# Side-chain recognition between a minibinder and a GT-D fold protein

The target is a glycosyltransferase GT-D fold domain-containing protein from Bacteroidota.

Target sequence: MFEIVKVFLWRVLNFPKIRKEYNKTKASRSKLNILTSEATISHILKYNCSVSRFGDGEFQMMGHYVAQGNEQNFGVDTFQNYDVKLAERLLEVFQSSLNNHLVCMPYAFKDSAVSKLGARMFWEREWNGRIEMLKNLNLDRLFGDTNFTRFYMDRLDIKNYPEYIKHLKKIWQDKDLLIVEGKMSRLGVGNDMFDNTKSIERLLCPPQNAFQLYDTILEKVKRNGENKLILVALGHTATVLTYDLSAAGHQAIDIGHVDIEYEWYKLGAKKKVKVPNKYVNEVMQGRIDKADFDSVYQSQIIDEIQTI

Starting minibinder sequence: MEEILKKRGIAESFIKLILKFADAVLKGEVNIKEIKEEAKRLVEADGDPDNDYIKEFLVTFLKEYEDRRG

Backbone model:
């Protein structure tokens, strides 16, 4: 109750300024070649490309690196502590021109009206804070939409969720999957998101700071990923991992929060809520470290990568 | 709060609605349909383009508030 009033008043005080700054950059934003979420899915289906996604956390880490630690620490309490090597790799991936590999940034940077109010303010503010860094990078290229995996909770532009989900599920239709995920992510467990696949195998990684084990993760994924579609849910590490897997000849997609978005859709959720037996970073009570047994899920696990 | 809103250049009529809504939420006595209608009347009566941001914000926020409450 008092939190609702606090959020409301904060937005009243800040939204006009954020929007005014955002509007000043309309000409720059109009030049960005960012696919919509639907067009991103179509592009993946047409080319069977790999995908590296850049969201707020990736840009924050890159911004901190460019500013040599002077940037505001926004969103750092998530899956990955700041790491100089990771930041360097993110810059490399963002500026890359690897064949059959799609780099994504938020379409909401170009047109924030695709988002509900809270998310709209967030993306406008993010763009306003990142434009100085971004204008010094290679923006003259095709980008996919980072948020093609976030189709429900914060979206205004998706008119038909069943059709969107049907389109998205074509990416893994009749594919042998290797899911590379944090231990508590449990993608697809207990729902039908991946029911149209041929098979599912899982490599489990540390739920936090997975980049510390990057070389081991990459080696094991290469070994187990032959002739498979690789789906990665591993925070900022996923952005780099999918790039390296693509360079090695695999199709690897940073699938991020897609399963949690699907769960929220199935629940008819009107706000971000915890999901039983799955880690949900956006909700404090959803930051679980254990879950109920599921025999199908257990049978799909082929390795668990842990610190020694 | 009223003085802070005035300093930000928000018109008095919108300030009254903003504070009315905030108070109703704190008291647990929100008539969202009535507040939405009041917001709509203010938006339609206002021709000052300097208020376009607060007009869009209020309409959008109140609709999302209603949708989240069912």

All structures and binding changes described here are computational predictions, not measurements.

## D67E

Binder D67, in helix 4, makes a backbone hydrogen bond to target K270. With D67E on the binder, predicted binding rises sharply, and the variant becomes the parent sequence. E67 keeps the charge and adds a methylene group, yet only grazes K270, so the contacts do not explain the gain.

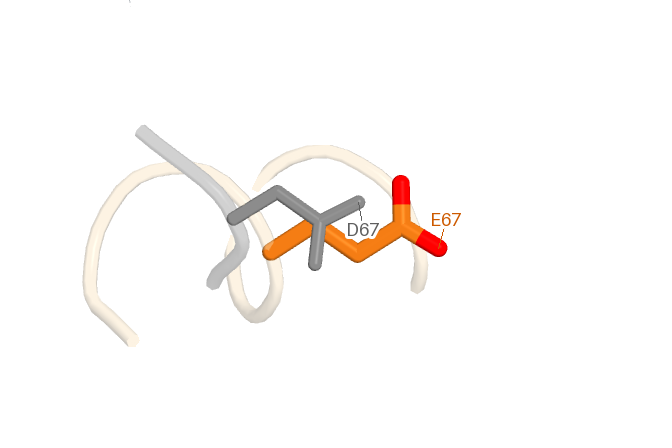
D67E, with the old side chain gray and the new one orange; target residues, otherwise blue, are too distant to appear. The close-ups each come from a single predicted structure, whose polar contacts are dashed; some don't hold up in repeat predictions, and the text doesn't count them.

## I10P+F21K+L26M+F61D

Binder loop residue I10 brushes target V12, while F21 rests on target F8, L26 on F2 and V5, and F61 on F8 and L117. The mutant's predicted binding is greatly diminished, and the parent sequence stands. No reliable pose emerges. Placing charges against the nonpolar F8 ring is a plausible cause, although the mutations cannot be separated.

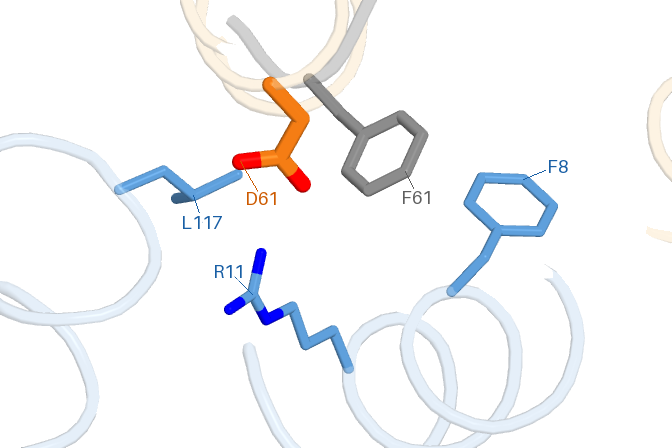
F61D, overlaid on the earlier design's pose, with target F8, R11 and L117.

## Y53R

Binder Y53, in helix 4, lies against target F15, P16, R19 and K20 and hydrogen-bonds to N23. Y53R is predicted to be strongly destabilizing for binding and is dropped. Its contacts are uncertain, but arginine removes an aromatic face and probably brings positive charge close to R19 and K20.

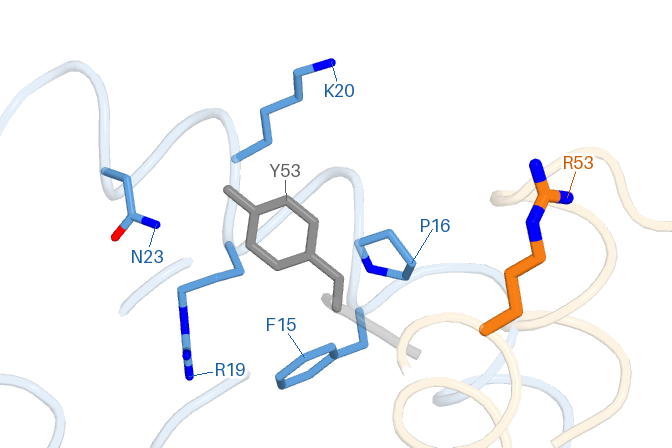
Y53R, overlaid on the earlier design's pose, with target F15, P16, R19, K20 and N23.

## F57W

Binder F57, in helix 4, nestles among target F8, R11, V12, F15 and L117. Were the binder to take on F57W, the expected result would be a large loss of binding, so phenylalanine stays. The variant cannot be placed with confidence; the indole may be too bulky for this site.

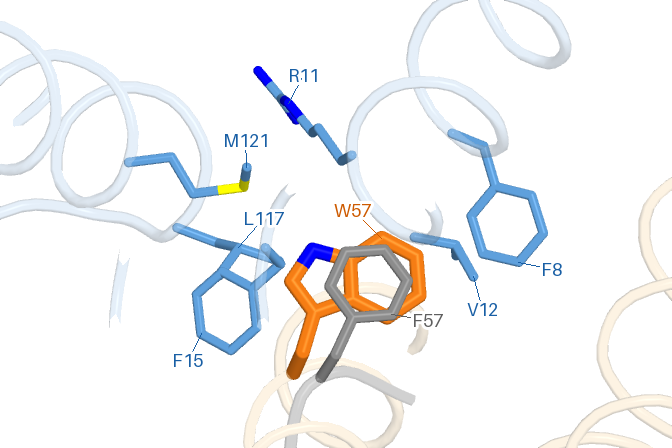
F57W with target F8, R11, V12, F15, L117 and M121.

## I18V+F61L+Y65I+G70D

Binder I18 contacts target F8 and V12, and F61 contacts target F8 and L117. Binder Y65 and G70 skim target I4 and K270, respectively. The combination greatly destabilizes the modelled complex and is set aside. No dependable arrangement is found. Shrinking several nonpolar side chains together may leave the target helix poorly covered.

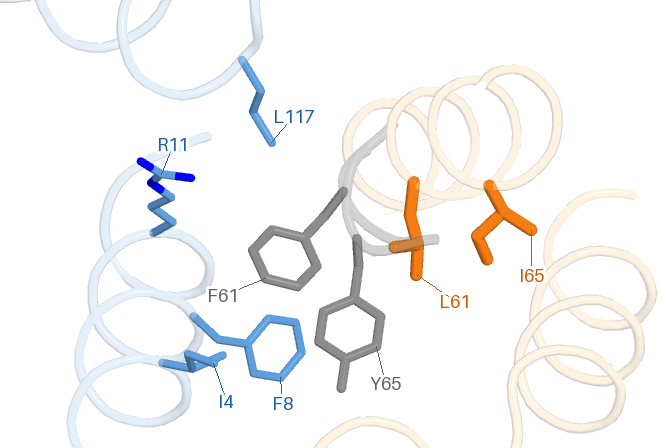
F61L+Y65I, overlaid on the earlier design's pose, with target I4, F8, R11 and L117.

## F61Y

Binder F61, in helix 4, presses against target F8 and L117. With F61Y, computed binding goes far above that of the parent sequence, and the mutation is carried forward. Y61 keeps the same partners, while binder L58 loses its contact with target F8. The hydroxyl may suit a partly exposed ring edge, but no new hydrogen bond appears to account for the gain.

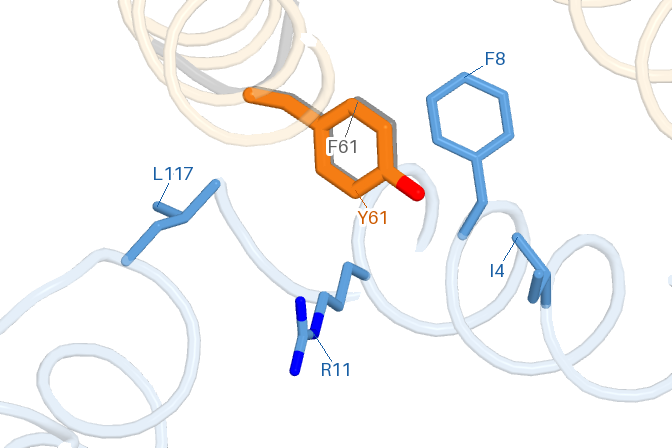
F61Y with target I4, F8, R11 and L117.

## A22K+L26H+Y53W+I54Y

In binder helix 2, A22 lightly touches target V5, and L26 covers F2 and V5. In helix 4, Y53 meets target F15, P16, R19, K20 and N23, and I54 grazes V12. Predicted binding is much diminished in this mutant, which is not kept. Its pose is unresolved. Polar groups facing a hydrophobic patch and crowding by larger rings could both contribute.

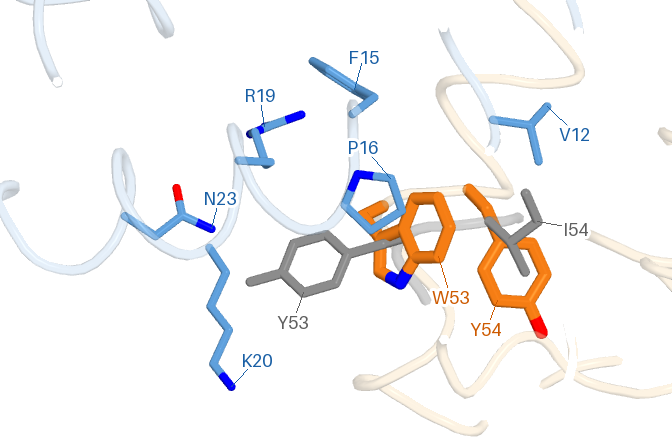
Y53W+I54Y with target V12, F15, P16, R19, K20 and N23.

## I18Q+Y53F+E64W+R68E

Binder I18 sits on target F8 and V12, and Y53 supplements its packing with a hydrogen bond to target N23. Binder E64 lies along target K116 and L117, bonding to the latter's backbone, while R68 skims target K270 and K271. The computed verdict is strongly destabilizing, and the parent sequence is retained. No trustworthy pose results. Lost hydrogen bonds or added polarity at position 18 may matter, but no single mutation can be blamed.

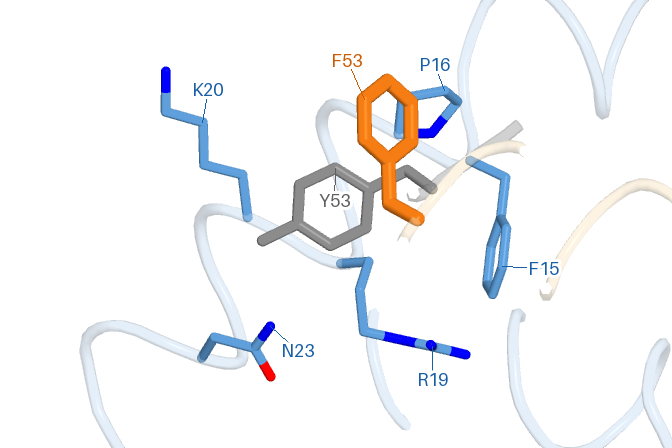
Y53F with target F15, P16, R19, K20 and N23.

## F57A

The binder's F57 ring fills the space between target F8, R11, V12, F15 and L117. Adopting F57A would bring a severe loss of predicted binding, so the ring remains. The variant has no well-defined placement, and a methyl group presumably leaves most of that space empty.

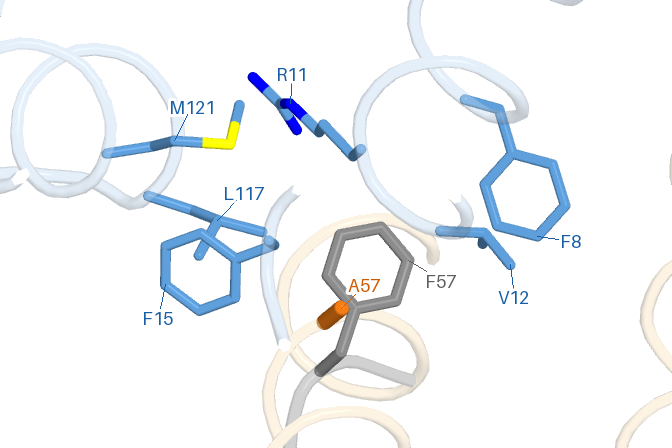
F57A with target F8, R11, V12, F15, L117 and M121.

## E64D

Binder E64, in helix 4, leans on target K116 and L117 and hydrogen-bonds to the L117 backbone. E64D strongly destabilizes the predicted complex and is discarded. D64 retains only a marginal contact with K116. Binder Y53 also loses target K20, and binder E67 loses the backbone hydrogen bond it makes to target K270 in this parent sequence. Since the charge is unchanged, shorter reach is the likely cause.

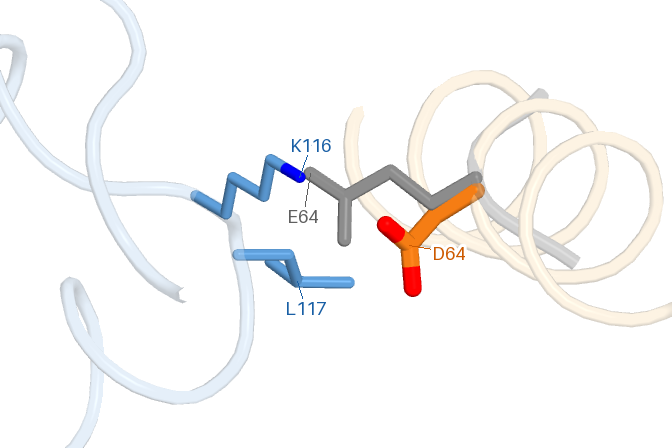
E64D with target K116 and L117.

## F57L

F57L puts a branched aliphatic group in place of the binder ring that contacts target F8, R11, V12, F15 and L117. Modelled binding falls far below that of the parent sequence, which stands. No convincing pose is obtained. Together with tryptophan and alanine, leucine suggests that this site selects for the size and flat shape of phenylalanine, beyond hydrophobicity alone.

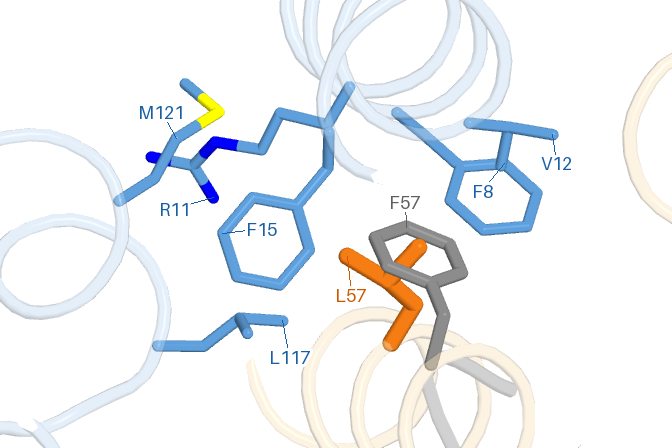
F57L with target F8, R11, V12, F15, L117 and M121.

## G47D+E67D+R68E+R69Y

Binder G47, in a loop, and R69, ending helix 4, have no persistent target contacts. Binder E67 makes a backbone hydrogen bond to target K270, and R68 brushes K270 and K271. The mutant shows enhanced predicted binding and becomes the parent sequence.

Binder E68 now lies against target K270 and Y69 against target I4, whereas D67 only grazes K270 and D47 finds no steady partner. Removing arginines near target lysines and extending the nonpolar contact may both help. No mutation is isolated, so the gain could come despite the return to D67.

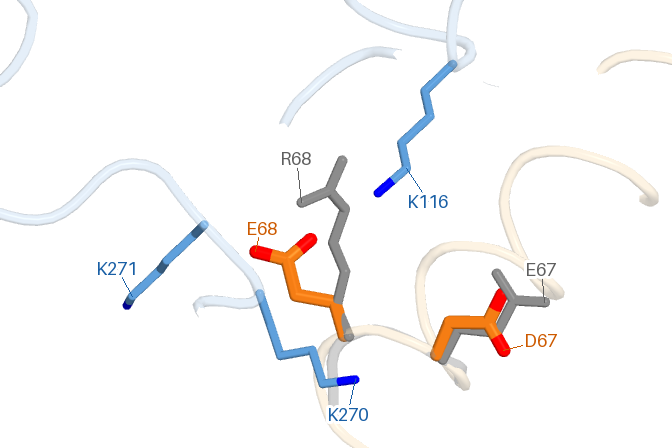
R68E+E67D with target K116, K270 and K271.

## L26D+Y53A+E64S+Y69N

Binder L26 covers target F2 and V5, and Y53 spans target F15, P16, R19 and K20. Binder E64 engages target K116 and L117, and Y69 meets target I4. The change is computed to be heavily destabilizing and is not adopted.

D26 only skims target M1, F2 and V5, A53 keeps just P16, and S64 and N69 make no lasting contact. Binder E56 loses target F15, although binder A22 gains target F8. The loss probably reflects thinner packing across the interface.

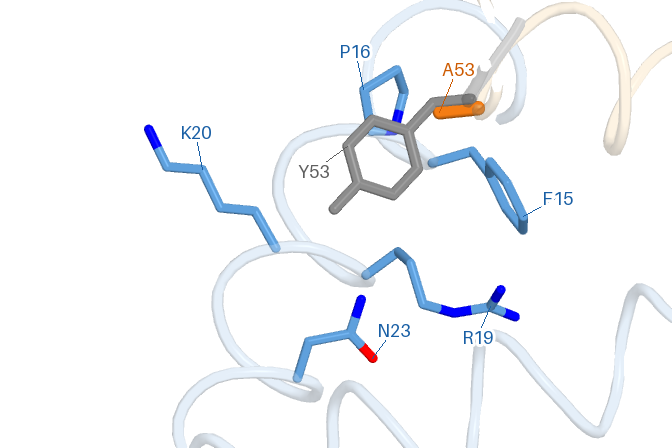
Y53A with target F15, P16, R19, K20 and N23.

## R8Y

Binder R8, in helix 1, rests on target L13 and hydrogen-bonds to its backbone. Were the binder to carry R8Y, little change in binding would be expected, and the parent sequence keeps arginine. Y8 preserves the packing without the hydrogen bond, suggesting that the bond adds little or that the ring compensates.

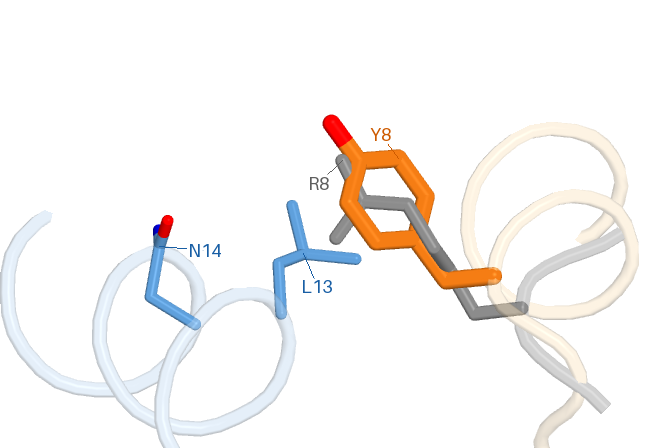
R8Y with target L13 and N14.

## I18V

Binder I18, in helix 2, contacts target F8 and V12. I18V leaves the modelled complex about as stable as before and is not carried forward. Valine reaches both partners, so the extra carbon seems dispensable. The earlier loss with I18V+F61L+Y65I+G70D therefore more likely arises from the other mutations or from their combination.

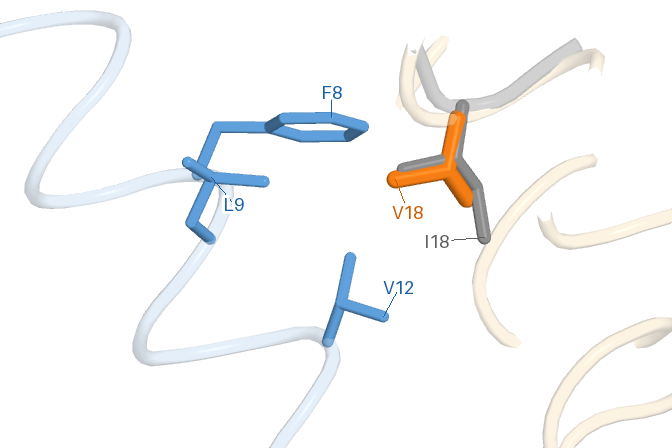
I18V with target F8, L9 and V12.

## E68W

Binder E68, near the end of helix 4, lies against target K270. With E68W, predicted binding goes down, and glutamate stays. W68 touches target M153, A269, K270 and K271 and hydrogen-bonds to the K270 backbone. These broader contacts do not explain the decline; giving up a negative charge beside lysines may outweigh them.

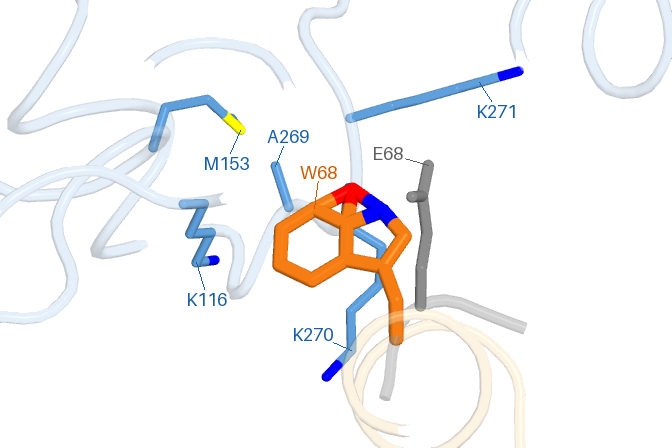
E68W with target K116, M153, A269, K270 and K271.

## G47D+F61Y+R68E+R69Y in the complex

The best design overall differs from the start by G47D+F61Y+R68E+R69Y. It is predicted to bind far better, through a confidently modelled interface.

Final sequence: MEEILKKRGIAESFIKLILKFADAVLKGEVNIKEIKEEAKRLVEADDDPDNDYIKEFLVTYLKEYEDEYG

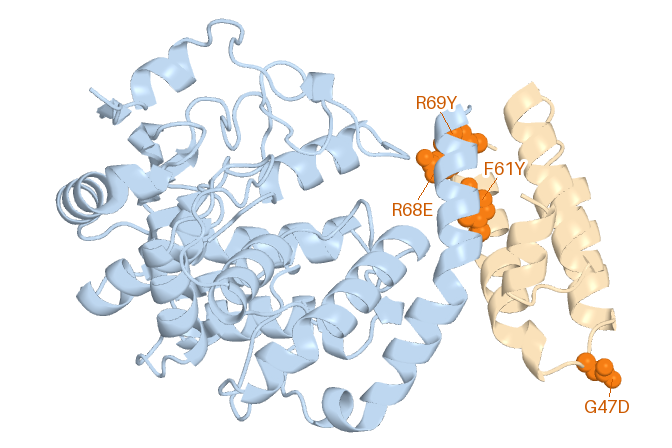
The final complex, with the target pale blue, the binder pale orange and side chains that differ from the start as orange spheres.

## What the predictions favor

The predictions favor a nonpolar binder face along the target's N-terminal helical region. Binder helix 4 carries its center, with phenylalanine at 57, tyrosine at 61 against target F8 and L117, and tyrosine at 53 over target F15 to K20. Binder I18, F21, V25 and L26 extend this surface, and helix 1 covers target L9 and L13. Valine is tolerated at binder position 18, and tyrosine at 8.

Acidic binder residues suit the basic rim: E56 pairs with target R19 and R120, E64 reaches the target L117 backbone, and E68 meets target K270. Binder Y69 adds contact with target I4, though its separate value is untested.

The predictions argue against resizing binder F57, shortening E64, or placing arginine at 53 or tryptophan at 68. Less directly, the combined variants warn against introducing charged or small polar side chains into the hydrophobic face.